Researcher: The target is a DUF523 domain-containing protein from Eubacteriales: MLNCNSKVEGPVRRKGPLKELLYELIEKDYGIIQLPCPEMTFYGMRRWGHVREQFDNPFFRKHCRQILEPVLEQLQEYLANGYTLNYVIGVNGSPSCGLDLSCSSDKWLGELSKWDSLDSIKGSLQYKNAPGVFMEELINLFKKNDISTEFIGIYENRIEEYDFSKMFK

The starting design is a 73-residue minibinder: PPGESPAERERRYARLTAQINDVLRRLKTASGREADRLNYLGNTLLAEYFADLAPYFAELFRGYQRYYQRLLQ

Folding the sequences together gives this model.
């Protein structure tokens, strides 16, 4: 996600784009397609955070496929005219846009009265080694349409740790 | 927080842990508006607890904090 305003009612981790990533992509002359945010387009700006399992339902998955349809058409037109899709970038930890990790809980429904201790809450919340629901739908869509590319997960809170010049050729 | 020593951090986490566990215990017998107040407090404390450790989980708890804040109006 290039524009990292997460929610109206939460602290914004960054104002505007991930500059370090964007500058490298520009330096290497990559074209950039910003995917629609599935959470914004389903819940709007007045929303809160979720875990992966809260999005893992047929309604949210259908929404993801619907907003991806025009993206697929655009990509197919580029590919048919000699362009290449080099990378898809996910936001690790995101329950929708994570690639390597997504925020997960099998038991979390938001209600505190079920829990005996902080330790039990911590045991139920984890980063799962799985893509977020939107990323999963994108991967499935590419598979169905024989589109191959490199998927890269980025940790937004560790931007300084990346050498983007080595990540993108 | 900036300038916090490792010892100060451990004390802060210990305090937050105790407060969270107290809220969870009290919630077992609470109802109505008292339960709403305890849920508001619990989610506030959880957001503080996870703020540096796991910001995405802190954001989750801030959402529930705001939900209960509105219920208490």
């Amino acid at each position: 996600m290039l524009n990292c305003n997460s929610k109206v009612e939460g602290p914004v981790r960054r104002k505007g784009p991930l500059k370090e990533l964007l500058y490298e992509l520009i330096e290497k002359d990559y074209g950039i397609i910003q995917l629609p945010c599935p959470e914004m387009t389903f819940y709007g700006m007045r929303r809160w955070g979720h875990v992966r399992e809260q999005f893992d339902n047929p309604f949210f998955r259908k929404h993801c496929r619907q907003i991806l349809e025009p993206v697929l058409e655009q990509l197919q037109e580029y590919l048919a005219n000699g362009y290449t899709l080099n990378y898809v970038i996910g936001v690790n930890g995101s329950p929708s846009c994570g690639l390597d990790l997504s925020c997960s809980s099998d038991k979390w429904l938001g209600e505190l009265s079920k829990w005996d201790s902080l330790d039990s809450i911590k045991g139920s919340l984890q980063y799962k080694n799985a893509p977020g629901v939107f990323m999963e739908e994108l991967i499935n869509l590419f598979k169905k349409n024989d589109i191959s590319t490199e998927f890269i997960g980025i940790y937004e809170n560790r931007i300084e740790e990346y050498d983007f010049s080595k990540m993108f050729k | 927080p900036p300038g916090e020593s490792p010892a100060e951090r451990e004390r802060r986490y210990a305090r937050l842990t105790a407060q969270i566990n107290d809220v969870l215990r009290r919630l077992k017998t609470a109802s109505g508006r008292e339960a709403d107040r305890l849920n508001y407090l619990g989610n506030t404390l959880l957001a503080e607890y996870f703020a540096d450790l796991a910001p995405y989980f802190a954001e989750l708890f801030r959402g529930y904090q705001r939900y209960y804040q509105r219920l208490l109006q």

Where do they meet?

Modeller: Binder helices 1 and 2 lie against the target stretch from Leu112 to Lys122. Helix 3 crosses a mostly loop-built surface that includes the target's Trp48, Pro95, Trp108 and Tyr127. Every structure and binding change here is computed, with no measurement to confirm it. Each mutant is compared with the template, the best design so far.

Researcher: Would Tyr56 to Gln, in helix 3, likely compromise the binder's hold?

Modeller: Unlikely; the predicted hold stays about the same. Tyr56 rests on the target's Ser94, Pro95 and Cys103. Gln instead touches Gly93 and Tyr127 and hydrogen-bonds to the Asn92 backbone, which may offset losing the ring. The template keeps Tyr.

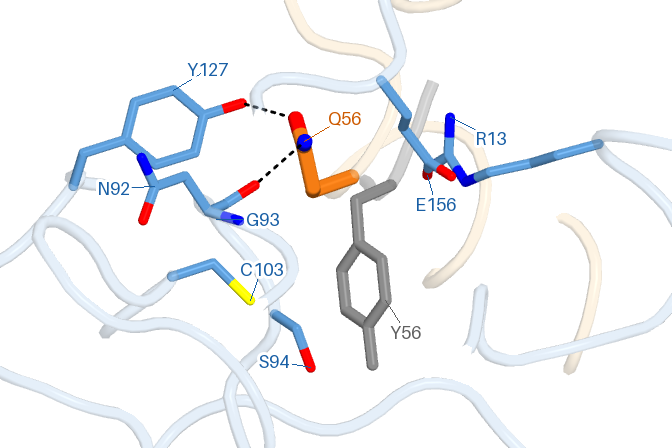
Tyr56 to Gln near the target's Asn92, Gly93 and Tyr127, with the old side chain gray, the new one orange and target residues blue. In every panel, a dashed line is a polar contact in that particular model; some don't hold up in repeat predictions, and the text doesn't count them.

Researcher: What verdict would you give Tyr56 to Trp with Gln65 to Arg, both in helix 3?

Modeller: Favourable; predicted binding goes up, and this becomes the template. Trp covers the target's loop from Asn92 to Pro95 and reaches Tyr127, to which its backbone hydrogen-bonds. Neither residue at 65 makes a steady target contact, so the broader ring is the likelier cause, though the two replacements aren't separated.

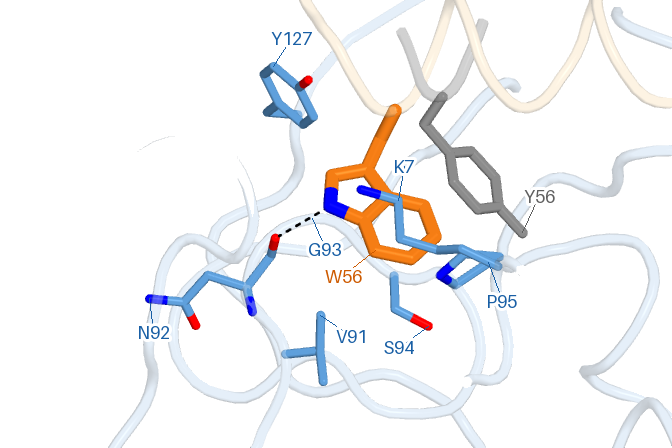
Tyr56 to Trp beside the target's Asn92, Gly93, Pro95 and Tyr127.

Researcher: Is binding lost with Val23 to Ile, in helix 1?

Modeller: No, it's predicted to be preserved. Neither side chain steadily touches the target, so the extra carbon presumably has little to offer. Trp56's backbone hydrogen bond drops out at no apparent cost. Val stays.

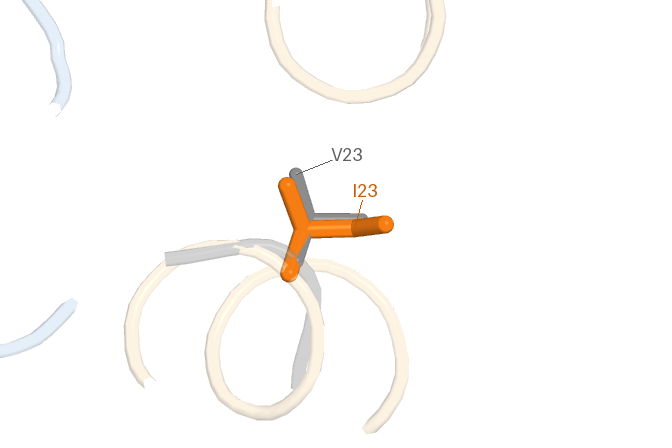
Val23 to Ile, with no target residue close enough to draw.

Researcher: Does Phe57 to Ile, in helix 3, make this a better binder?

Modeller: Yes, by prediction it does, and it is carried forward. Ile keeps Phe's contacts with the target's Leu125, Gln126 and Tyr127, giving up Cys103. The binder's Asp52 gains a backbone hydrogen bond to Asn157, and its Arg70 no longer sits near the target's like-charged Arg46. A compact hydrophobic group may let the helix settle better.

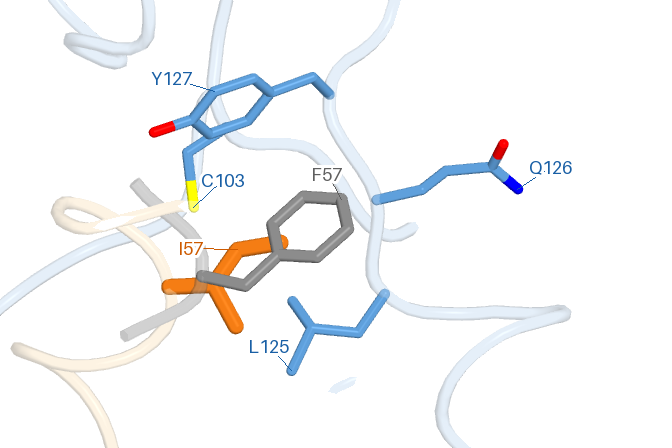
Phe57 to Ile against the target's Cys103, Leu125, Gln126 and Tyr127.

Researcher: Is the Ile57 to Gln mutant predicted to be the better binder?

Modeller: No, predicted far worse. Gln hydrogen-bonds to the target's Leu125 backbone but loses Gln126 and Tyr127, and the binder's Asp52 loses its links to Arg13 and Asn157. One polar bond seems a poor trade for hydrophobic packing here.

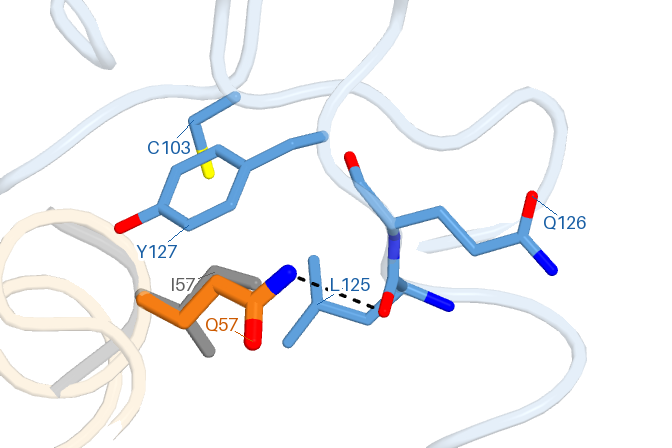
Ile57 to Gln beside the target's Leu125, Gln126 and Tyr127.

Researcher: What is your best estimate for Trp56 to Ser with Glu59 to Tyr, both in helix 3?

Modeller: They greatly weaken binding, by this estimate. Ser holds on to the target's Gly93 and Tyr127 but leaves Pro11, Val91, Ser94 and Pro95, which Trp covers in this template. Position 59 trades Gly10 and Pro11 for Lys7, Glu9, Trp48 and Gly49. Losing the broad ring is a plausible cause, but either replacement could be responsible.

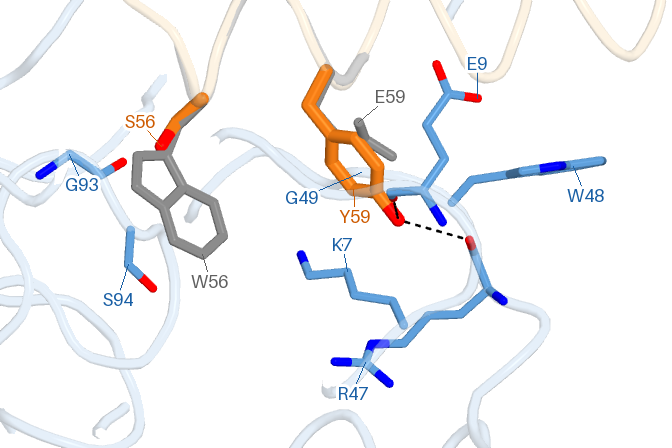
Trp56 to Ser and Glu59 to Tyr near the target's Lys7, Trp48, Gly49 and Gly93.

Researcher: Would Trp56 to Leu likely compromise the hold?

Modeller: Yes, severely, according to the prediction. The mutant has no reliable placement on the target, so there are no new contacts to read. Hydrophobicity alone appears insufficient; branched Leu may fit poorly where a flat ring lies along the target's Gly93 to Pro95.

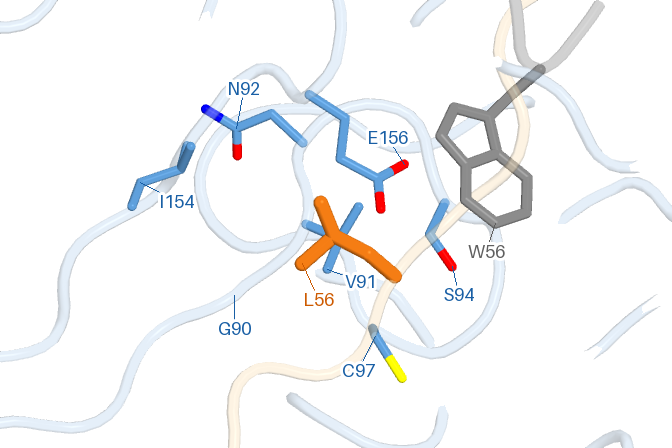
Trp56 to Leu laid onto the earlier design's pose, near the target's Val91, Asn92 and Ser94.

Researcher: What verdict would you give Phe61 to Leu, in helix 3?

Modeller: Unfavourable; predicted binding goes down sharply. Phe spans the target's Trp108 and Leu125, while Leu reaches only Trp108. Contacts also shift in helices 1 and 2, where the binder's Asn43 leaves Leu112. The longer side chain is probably needed to reach Leu125.

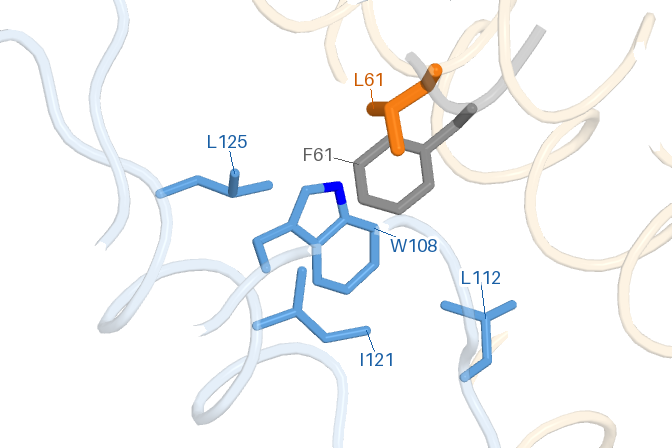
Phe61 to Leu near the target's Trp108 and Leu125.

Researcher: Is binding lost with Trp56 to Phe?

Modeller: No, the prediction is a gain, making this the new template. Phe touches the same target residues as Trp, namely Pro11, Val91, Gly93, Ser94, Pro95 and Tyr127, and keeps the backbone hydrogen bond. The contacts don't explain the gain; perhaps the smaller ring fits the same space more easily.

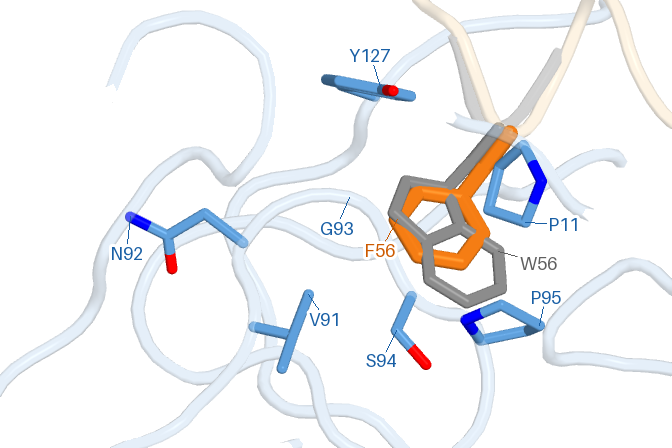
Trp56 to Phe among the target's Pro11, Val91, Pro95 and Tyr127.

Researcher: Does Asn43 to Leu, in helix 2, make this a better binder?

Modeller: No, a much worse one in the model. Both side chains touch the target's Leu112, which would seem to suit a leucine partner. The binder's Tyr67 loses Trp48 while other helix 3 contacts are gained, leaving the size of the drop unexplained.

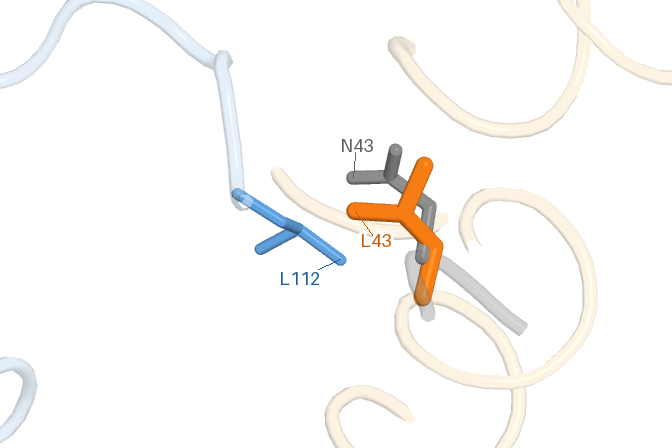
Asn43 to Leu next to the target's Leu112.

Researcher: Is the Pro55 to Val mutant, at the start of helix 3, predicted to be the better binder?

Modeller: No, predicted far worse, with no dependable bound arrangement. Pro55 sits against the target's Pro11 and Asn157. Proline restricts the backbone and often suits a helix's first turn, so it may also position Phe56 and Ile57.

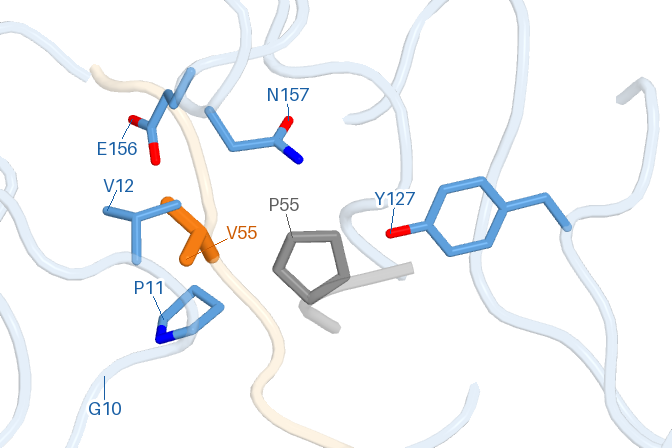
Pro55 to Val laid onto the earlier design's pose, near the target's Pro11 and Asn157.

Researcher: Would you estimate that Leu24 to Thr in helix 1, with Ala54 to Arg in the loop before helix 3, strengthens, weakens or preserves binding?

Modeller: Weakens it greatly, by this estimate, and the docking becomes uncertain. In the template, Leu24 meets the target's Leu112, Asp116 and Ser117, and Ala54 meets Tyr127. Thr offers less hydrophobic surface and Arg adds bulk and charge, but their effects can't be told apart.

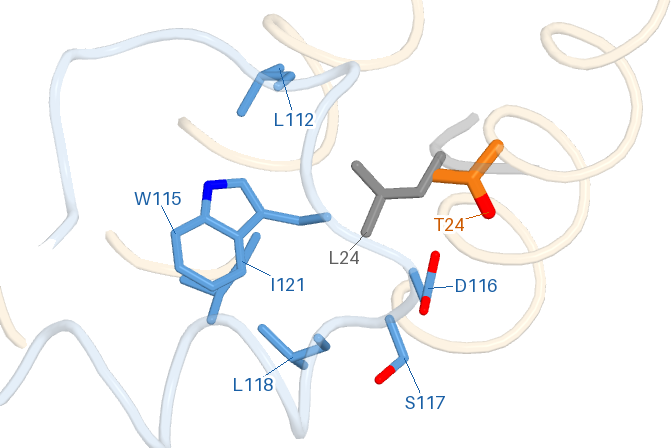
Leu24 to Thr laid onto the earlier design's pose, near the target's Leu112, Asp116 and Ser117.

Researcher: Would Phe56 to Glu with Ile57 to Arg likely compromise the hold?

Modeller: Yes, the predicted hold is far weaker. Glu only grazes the target's Trp48 and Gly49, and Arg moves to Trp108, so both abandon Tyr127 and its surroundings. Charged groups are costly to bury, which may explain the retreat, though neither replacement is isolated.

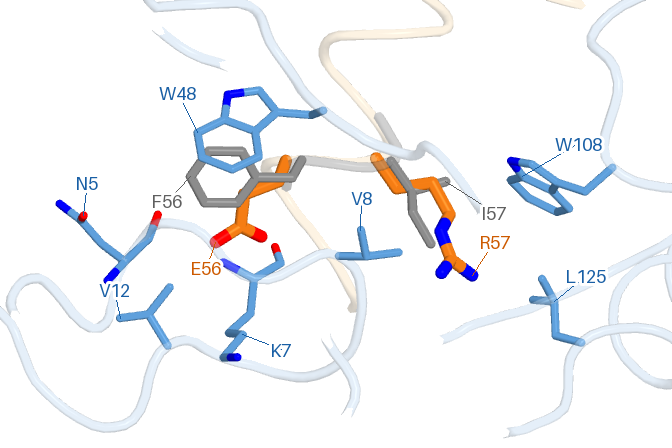
Phe56 to Glu and Ile57 to Arg, with the old binder laid onto the new pose, near the target's Trp48, Trp108 and Leu125.

Researcher: What verdict would you give Ala54 to Leu?

Modeller: Unfavourable; computed binding falls steeply. Leu still touches the target's Tyr127, and helix 3 gains contacts, but the binder's Leu24 and Lys28 stop packing against Asp116, and Asn43 leaves Leu112. Extra bulk may tilt the binder, which would also fit the result with Arg here.

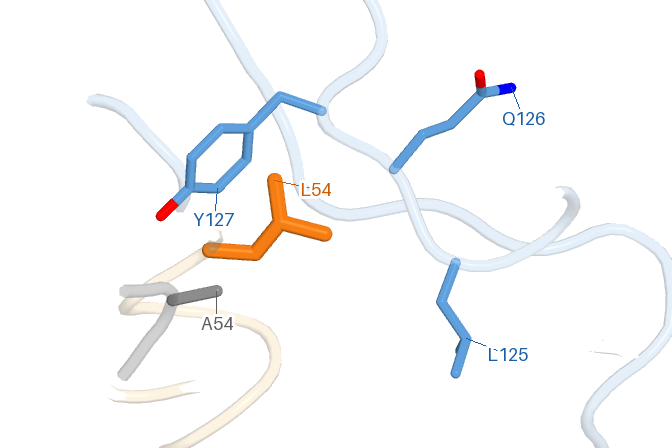
Ala54 to Leu beside the target's Leu125, Gln126 and Tyr127.

Researcher: Is binding lost with Glu59 to Phe and Arg66 to Ala, both in helix 3?

Modeller: Yes, predicted binding declines heavily. The pair removes two salt bridges, from Glu59 to the target's Lys7 and from Arg66 to its Glu9. The binder adopts a different pose, with Phe among the target's Ile33, Leu35 and Val71. Those charge pairs may help set the orientation, but their separate worth is unknown.

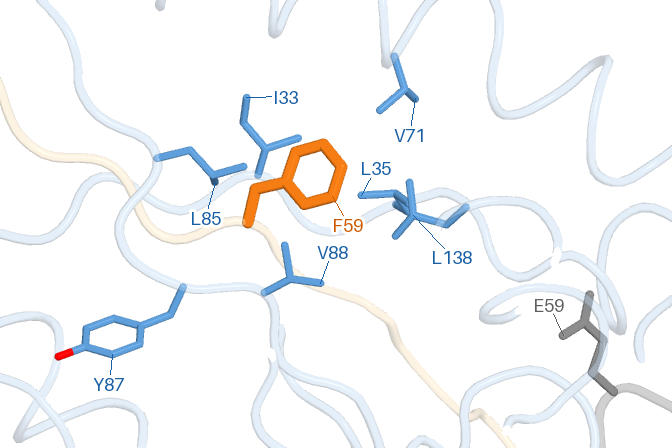
Glu59 to Phe, with the old binder laid onto the new pose, among the target's Ile33, Leu35 and Val71.

Researcher: Does Leu24 to Trp make this a better binder?

Modeller: No, it's predicted to be much worse, and no convincing complex emerges. Trp may be too large for Leu's place against the target's Leu112, Asp116 and Ser117. Together with the Thr-containing mutant, this suggests a preference for a medium hydrophobic side chain.

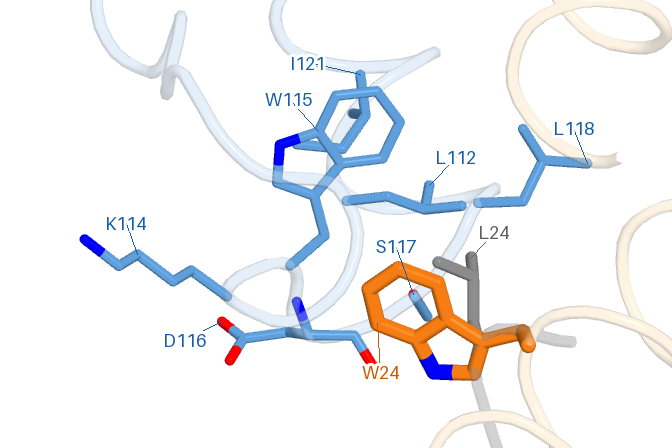
Leu24 to Trp near the target's Leu112, Asp116 and Ser117.

Researcher: Is the mutant with Pro55 to Glu and Arg65 to Gln predicted to be the better binder?

Modeller: No, predicted far worse, without a trustworthy pose. Arg65 only brushes the target's Glu9, whereas Pro55 rests on Pro11 and Asn157. Since Val at 55 alone has a similar effect, losing proline is the likelier cause.

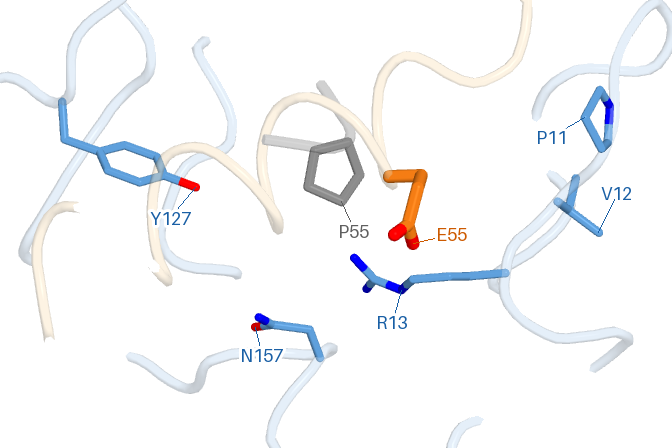
Pro55 to Glu laid onto the earlier design's pose, near the target's Pro11, Arg13 and Asn157.

Researcher: Which design comes out best overall?

Modeller: The one carrying Tyr56 to Phe, Phe57 to Ile and Gln65 to Arg. It has a confidently modelled interface and is predicted to bind far better than the start: PPGESPAERERRYARLTAQINDVLRRLKTASGREADRLNYLGNTLLAEYFADLAPFIAELFRGYRRYYQRLLQ

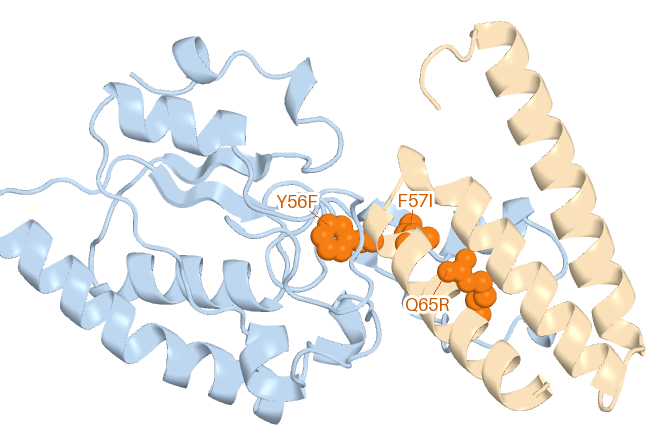
The final complex, with the target pale blue, the binder pale orange and side chains that differ from the start as orange spheres.

Researcher: What does this target want from a binder?

Modeller: The predictions favour a close, largely hydrophobic fit along helix 3. Binder position 56 does best with Phe over the target's Gly93 to Pro95 loop, although Gln matches the original Tyr. Position 57 favours Ile against Leu125 to Tyr127, and 61 favours Phe reaching Leu125. Just before them, small Ala54 and rigid Pro55 are preferred.

Around the target's Leu112, the predictions favour keeping the binder's Leu24 and Asn43. The best design also pairs Lys28, Glu59 and Arg66 with the target's Asp116, Lys7 and Glu9, though none of those salt bridges is examined alone. The computed results argue against extra bulk at 24 or 54, Leu at 43, 56 or 61, polar side chains at 57, charges at 56 and 57 together, and replacing the proline at 55.